# Substitutions in a minibinder against holo-[acyl-carrier-protein] synthase

The binder covers a largely hydrophobic stretch of β-strands, edged by loops and a helix, on holo-[acyl-carrier-protein] synthase from Mollicutes. All structures and outcomes here are computed predictions, untested by experiment.

Target: MINNVGIDIVENKRIKLKKEFIIKVLSTNEIQTFNTKTKKQKKEFLAGRWAVKEAIIKTLDQAISMNKIDIEYVNQKPVIQNKELQNILISISHEKKYAIGIALKQSDNK

Starting binder, 72 residues: GKIVTITVIDPDGKIIELEINEEEDRAILRRQLRDAERAYRVLVEEEGVSPSTYPAQLIYEIIKAIRDILAQ

Predicted structure:
Amino acid sequence: MINNVGIDIVENKRIKLKKEFIIKVLSTNEIQTFNTKTKKQKKEFLAGRWAVKEAIIKTLDQAISMNKIDIEYVNQKPVIQNKELQNILISISHEKKYAIGIALKQSDNK
Amino acid sequence: GKIVTITVIDPDGKIIELEINEEEDRAILRRQLRDAERAYRVLVEEEGVSPSTYPAQLIYEIIKAIRDILAQ
């Protein structure tokens, strides 16, 4: 059963493709995917990952750096790859002006 | 404690059941509600996304569930 929720919104125009920000937000695996993208796709990718990682962090008791969260698309759905976070379901929406991240945390005992 | 259960169908047709427990800290619930309401407004009112789409439906059901809990 889901017992915690995180939601966050990132305005796409806030995205700057600075190396320091990219490595703050993206995991090593995600940077490899990011590097295959066009400039426009890079901004969309980064906005979506930022939004959903903020949402994930809102469901956690302990702080974790965003670049320690690794997300990969599996069967056309975003899935957290970190074993300790696999009780969290996520959704990423990419719209014209915004990216929206949703995180649904399941209780370990439920 | 009171439990509000919501059901949303994800894009694959799978049923997602949410259980929101009223025993959660009310300050946390109010923050979650503000975030959800802003996200819904952005999706539906600013971006023009249909309310029947998965992300809008999910957010809407979360809003309803938290409002029900906070109304006592």

Each variant is built on and compared with the template, the best design so far. Substitutions always refer to the binder.

## Variant 1

What happens with D12Y in a loop and P55N in helix 2?

The modelled interface improves, and this becomes the template. Tyr12 still packs against the target's Lys77 but gives up aspartate's salt bridge. Pro55 only grazed the target, whereas Asn55 hydrogen-bonds to its Ser91 and Ser93 and rests on Ile102. An amide suits those hydroxyls, though neither substitution is tested alone.

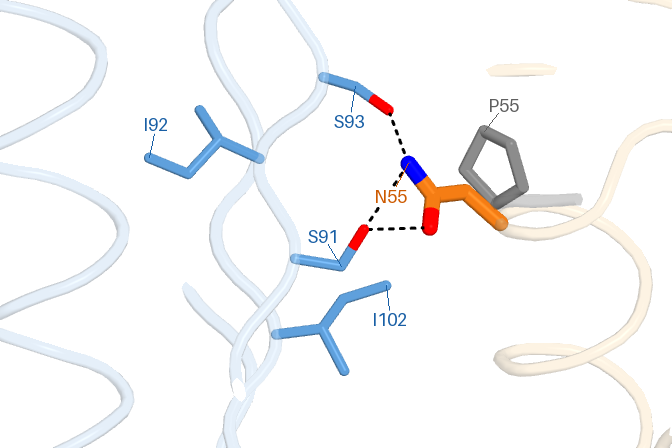
P55N near Ser91, Ser93 and Ile102, with the old side chain gray, the new one orange and target residues blue. Each close-up shows one of several predicted models, with close polar atoms joined by dashes; the text goes by what most predictions agree on, which may be fewer bonds.

## Variant 2

How do I16L and E17D, both in strand 2, fare?

The modelled interface is about as good as before, so the template stays. Both substitutions conserve side-chain chemistry, and neither position touches the target consistently before or after.

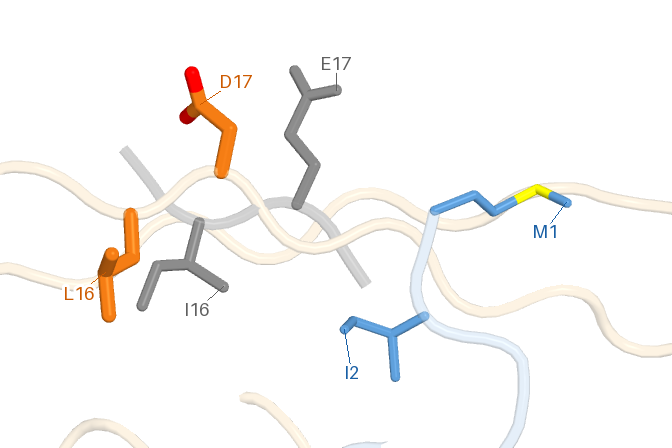
I16L and E17D with the target's Met1 and Ile2.

## Variant 3

What do E46R and E47F do in helix 1?

They are strongly disfavored by the calculation, which finds no reliable placement for the binder. In the template, Glu46 hydrogen-bonds to the target's Tyr98, and Glu47 to the backbone of its Lys96, Lys97 and Tyr98. Phenylalanine cannot make such bonds and arginine reverses a charge, so either could be responsible.

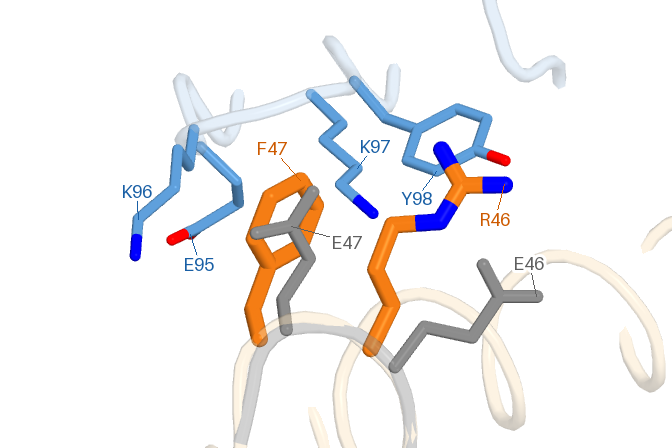
E46R and E47F, laid onto the template's pose, beside target residues Glu95 to Tyr98.

## Variant 4

How does Q32D in helix 1 combine with Y54V in helix 2?

The pair is expected to hurt. Gln32 hydrogen-bonds to the backbone of the target's Val5, while the shorter Asp32 bonds to its Asn3 instead. Val54 loses tyrosine's faint contact with the target's Ser91. Glutamine's reach and ability to donate a hydrogen bond may matter here.

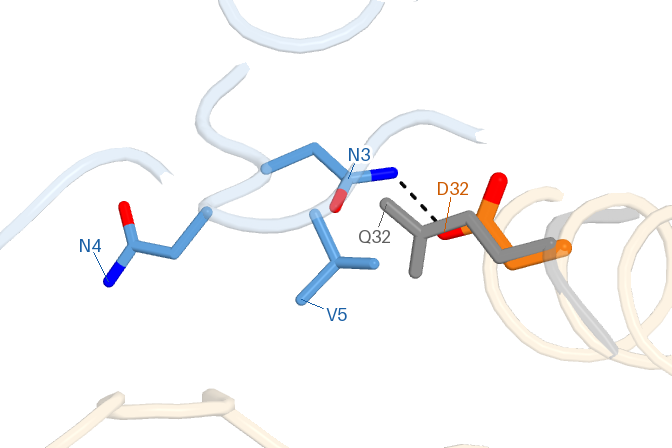
Q32D with the target's Asn3, Asn4 and Val5.

## Variant 5

What follows from D35Y and R38I in helix 1?

The modelled interface deteriorates. Asp35 formed a salt bridge with the target's Lys58, which the uncharged Tyr35 only brushes. Ile38 packs against the target's Ile9 as arginine did, making the lost charge pair the likelier cause.

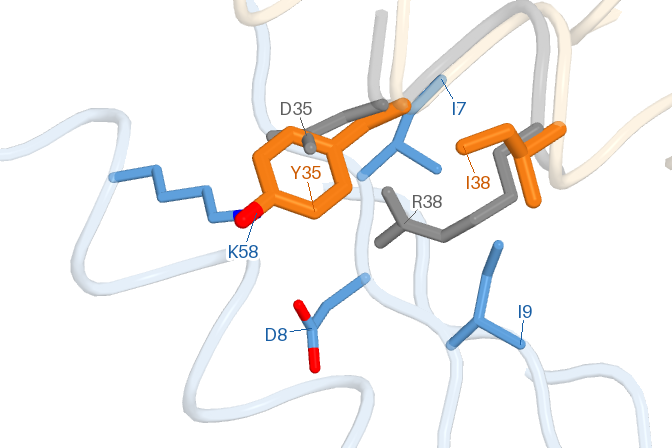
D35Y and R38I with the target's Ile7, Asp8, Ile9 and Lys58.

## Variant 6

What about A39R in helix 1 with I59M in helix 2?

This is expected to be a much weaker binder, and its position on the target is uncertain. In the template, Ala39 sits against the target's Ile9 and Ile59 against its Ile102. Methionine stays hydrophobic, but a long, charged arginine plausibly fits poorly in alanine's place.

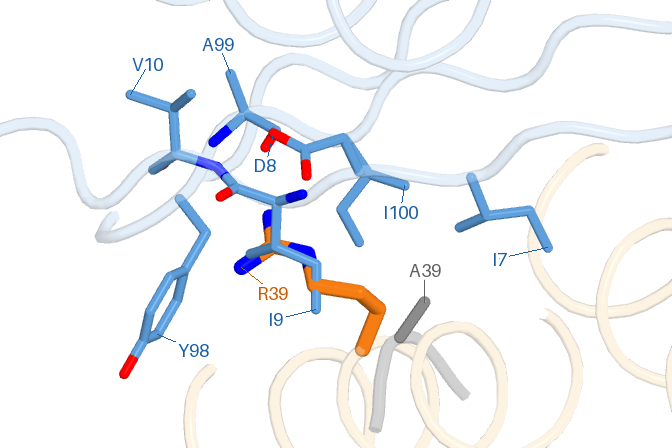
A39R, laid onto the template's pose, near the target's Ile7, Ile9 and Ile100.

## Variant 7

How does helix 1 respond to Q32M and V42L?

The calculation strongly disfavors them. Met32 packs against the target's Val5 but loses glutamine's hydrogen bond to that backbone. Leu42 keeps valine's contact with the target's Tyr98 and adds Ile9. Extra packing may not repay the lost bond, or leucine may crowd the site.

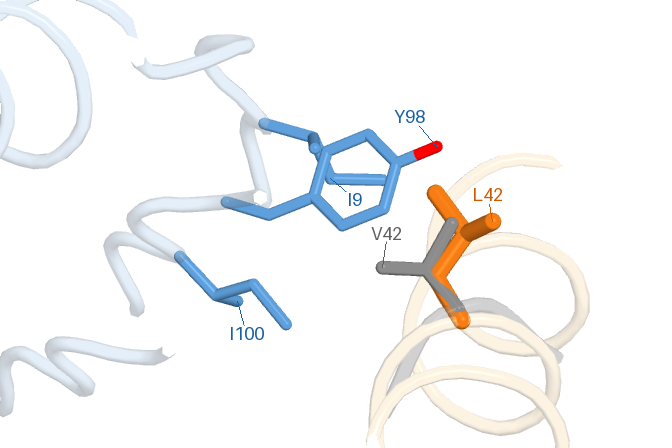
V42L with the target's Ile9, Tyr98 and Ile100.

## Variant 8

What results from D35N and A39E in helix 1?

They are expected to hurt greatly, and no dependable bound arrangement emerges. Asparagine lacks the charge that paired Asp35 with the target's Lys58. Glutamate brings charge and bulk to where Ala39 met the target's hydrophobic Ile9. Either could explain the result.

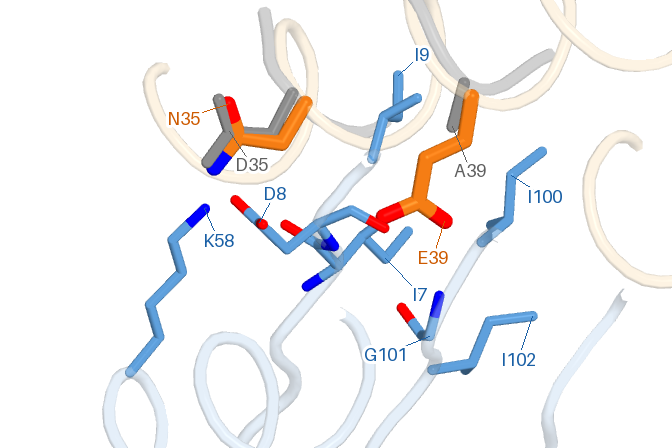
D35N and A39E, laid onto the template's pose, near the target's Ile7, Ile9 and Lys58.

## Variant 9

How do R38W in helix 1 and N55A in helix 2 perform?

The modelled interface deteriorates sharply, leaving no trustworthy pose. Alanine cannot reproduce Asn55's hydrogen bonds to the target's Ser91 and Ser93. A rigid tryptophan may also fit poorly where flexible Arg38 lay against the target's Ile9.

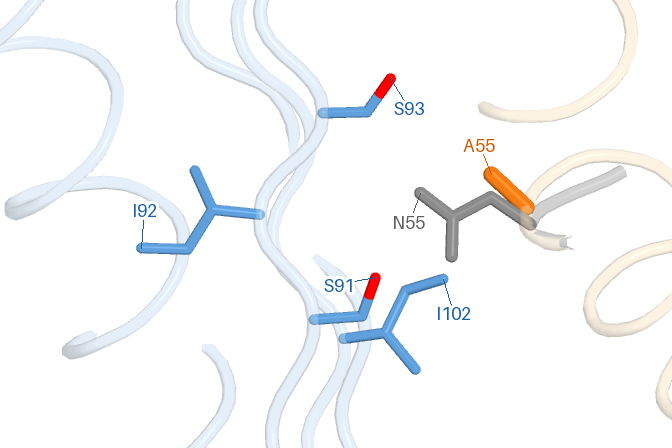
N55A with the target's Ser91, Ile92, Ser93 and Ile102.

## Variant 10

What happens with the loop reversion Y12D and N21D in strand 2?

The calculation favors this variant, making it the template. Asn21 had no lasting target contact, but Asp21 makes a backbone hydrogen bond with the target's Asn4, and both bonds to and packs against its Ser107. The restored Asp12 loses tyrosine's contact with the target's Lys77. The new contacts point to Asp21, without proving it.

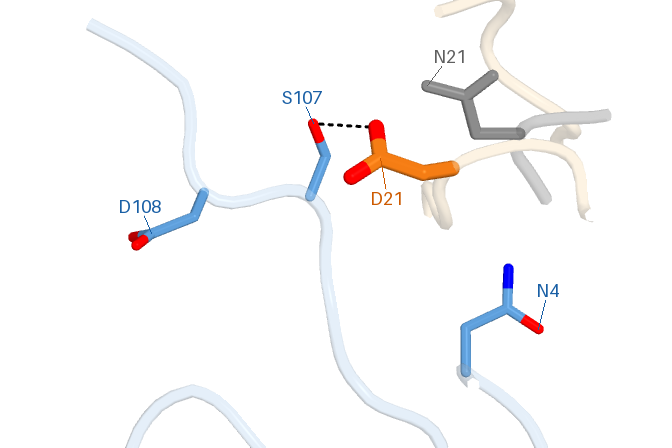
N21D with the target's Asn4, Ser107 and Asp108, the old binder laid onto the new pose.

## Variant 11

What comes of I16Q in strand 2 and V49H in a loop?

A much weaker binder is expected. Gln16 gains contact with the target's Ile2, and His49 hydrogen-bonds to its Glu95, which valine only skimmed. However, the binder shifts, and its Glu47 loses packing on the target's Lys97 and a bond to the Tyr98 backbone. Disturbing that grip may outweigh the gains.

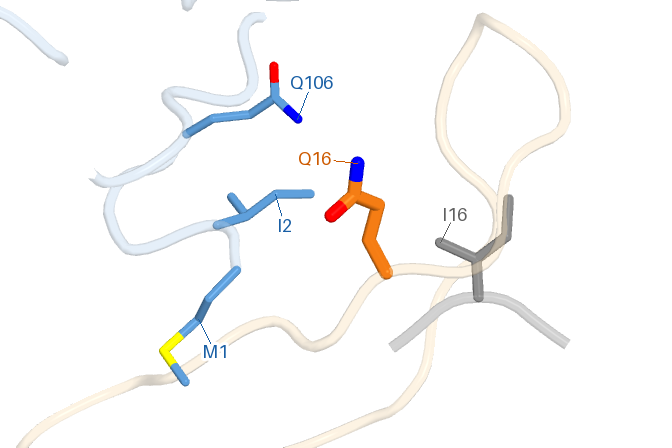
I16Q with the target's Met1, Ile2 and Gln106, the old binder laid onto the new pose.

## Variant 12

How do D25W in a loop and A39Y in helix 1 turn out?

They are heavily disfavored, and the calculation cannot place the binder with confidence. Asp25 made no persistent target contact, whereas Ala39 lay against the target's Ile9. Like arginine and glutamate, tyrosine may be too large there, although each came with another substitution.

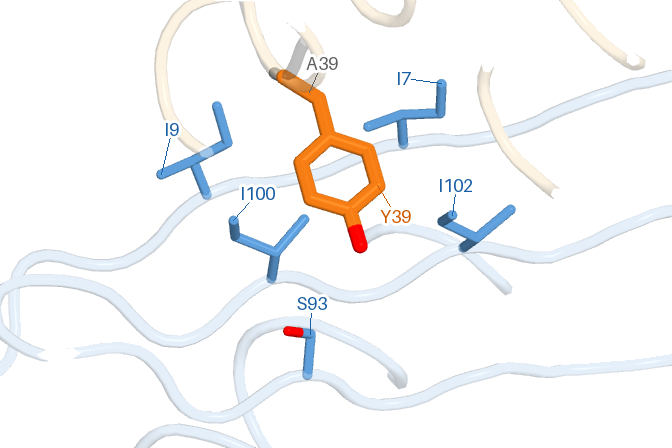
A39Y with the target's Ile7, Ile9, Ile100 and Ile102.

## Variant 13

What is the effect of E22A in strand 2 and Y54A in helix 2?

The modelled interface deteriorates. Glu22 lightly touched the target's Asn4, and Tyr54 its Leu89 and Ser91. Both alanines lose contact and the binder shifts. Such marginal contacts explain little, though Tyr54 might support the binder's own fold.

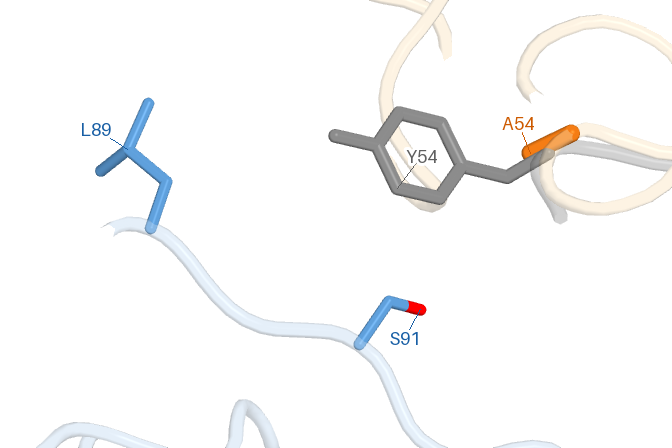
Y54A with the target's Leu89 and Ser91.

## Variant 14

What do E23D in a loop and N55T in helix 2 bring?

The pair is expected to hurt badly. Asp23 loses glutamate's slight contact with the target's N-terminus, and the binder shifts. Asn55 hydrogen-bonded to the target's Ser91, Ser93 and Ile92 backbone, while Thr55 makes only glancing contacts. Threonine is polar too, but probably lacks the amide's reach and geometry.

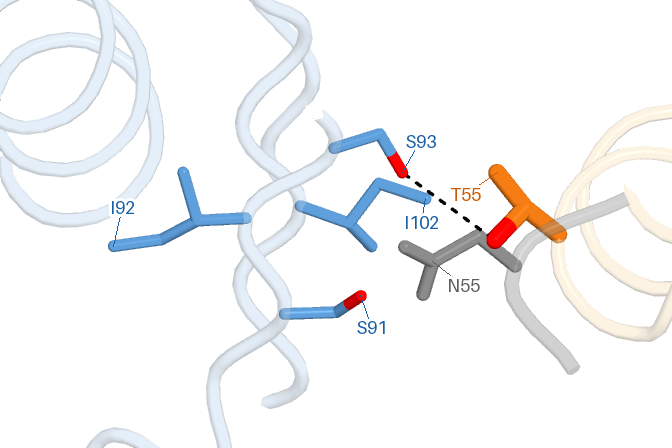
N55T with the target's Ser91, Ile92, Ser93 and Ile102.

## Variant 15

How does the loop substitution E23I fare with I59M in helix 2?

This variant is expected to be a weaker binder. Ile23 packs against the target's Asn3, which glutamate hardly touched. Met59 keeps isoleucine's contact with the target's Ile102 and adds Ile7. These gains do not account for the outcome.

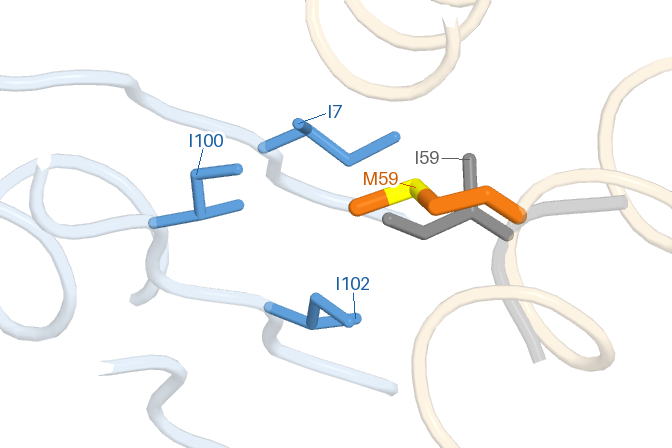
I59M with the target's Ile7, Ile100 and Ile102.

## Variant 16

What happens with I16V in strand 2 and I28F in helix 1?

The calculation disfavors them. Val16 brushes the target's Leu89, where isoleucine had no regular contact. Phe28 packs against the target's Asn4, replacing faint contacts with Ile2 and Asn3. The contacts offer no clear reason for the decline.

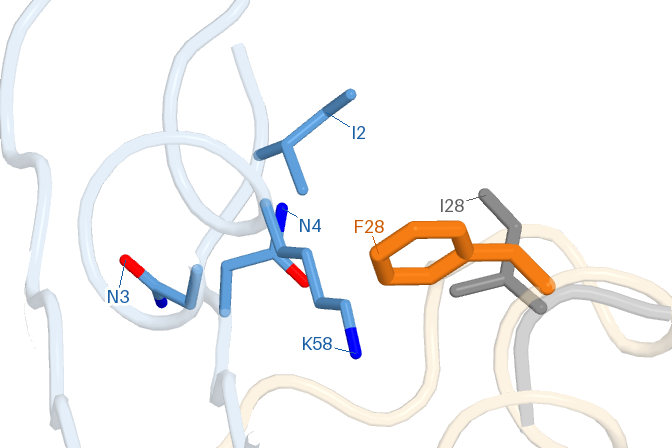
I28F with the target's Ile2, Asn3, Asn4 and Lys58.

## Variant 17

What follows from T7R in strand 1 and E22F in strand 2?

The modelled interface improves greatly, and this becomes the template. Like threonine, Arg7 stays clear of the target, and Phe22 loses glutamate's light touch on its Asn4. The binder shifts, bringing its Ile3 and Glu19 against the target's Met1 and pairing Glu19's backbone with Ile2. The benefit seems indirect, but similar contacts appeared in the disfavored variant 15, so they cannot fully explain it.

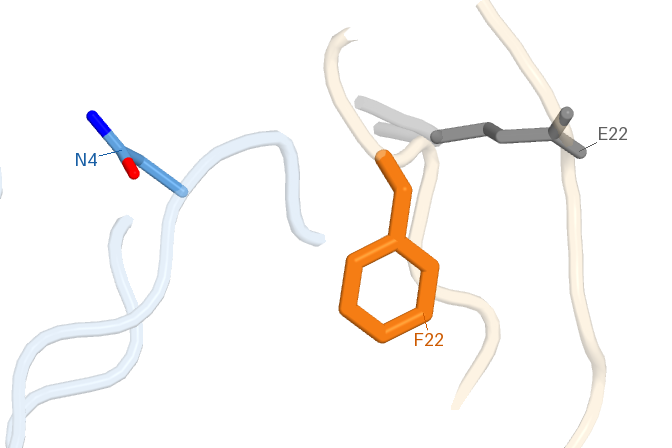
E22F with the target's Asn4.

## What the predictions favor on this target

Variant 17 is the best design overall. It carries T7R, N21D, E22F and P55N, and its confidently predicted interface is far better than the starting one.

Final binder: GKIVTIRVIDPDGKIIELEIDFEEDRAILRRQLRDAERAYRVLVEEEGVSPSTYNAQLIYEIIKAIRDILAQ

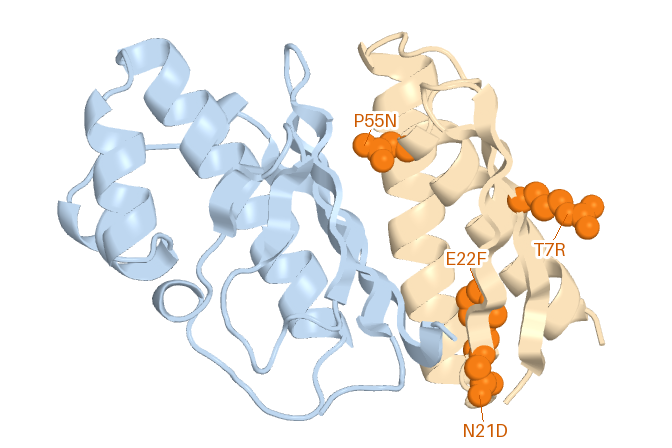
The final complex, with the target pale blue, the binder pale orange and side chains that differ from the start as orange spheres.

Since substitutions came in pairs, individual preferences are inferences. The predictions favor covering the target's Ile9, Tyr98, Ile100 and Ile102 with a small Ala39 and hydrophobic Val42, Leu43, Leu58 and Ile59. Along strand 2, the binder's Leu18 and Ile20 pack on the target's Ile2, while Glu19 and Asp21 pair with its backbone.

Polar partners surround this packing. The binder's Gln32 offers an amide to the target's Asn4 and Val5 backbone, and its Asn55 another to Ser91 and Ser93. Its Asp35 supplies a negative charge for the target's Lys58. Its Glu46 and Glu47 hydrogen-bond to the target's Tyr98 and the backbone from Lys96 to Tyr98.

The predictions argue against enlarging position 39, neutralizing position 35, or giving up the side-chain hydrogen bonds at 32, 47 and 55. They also caution against judging a substitution by added contacts alone.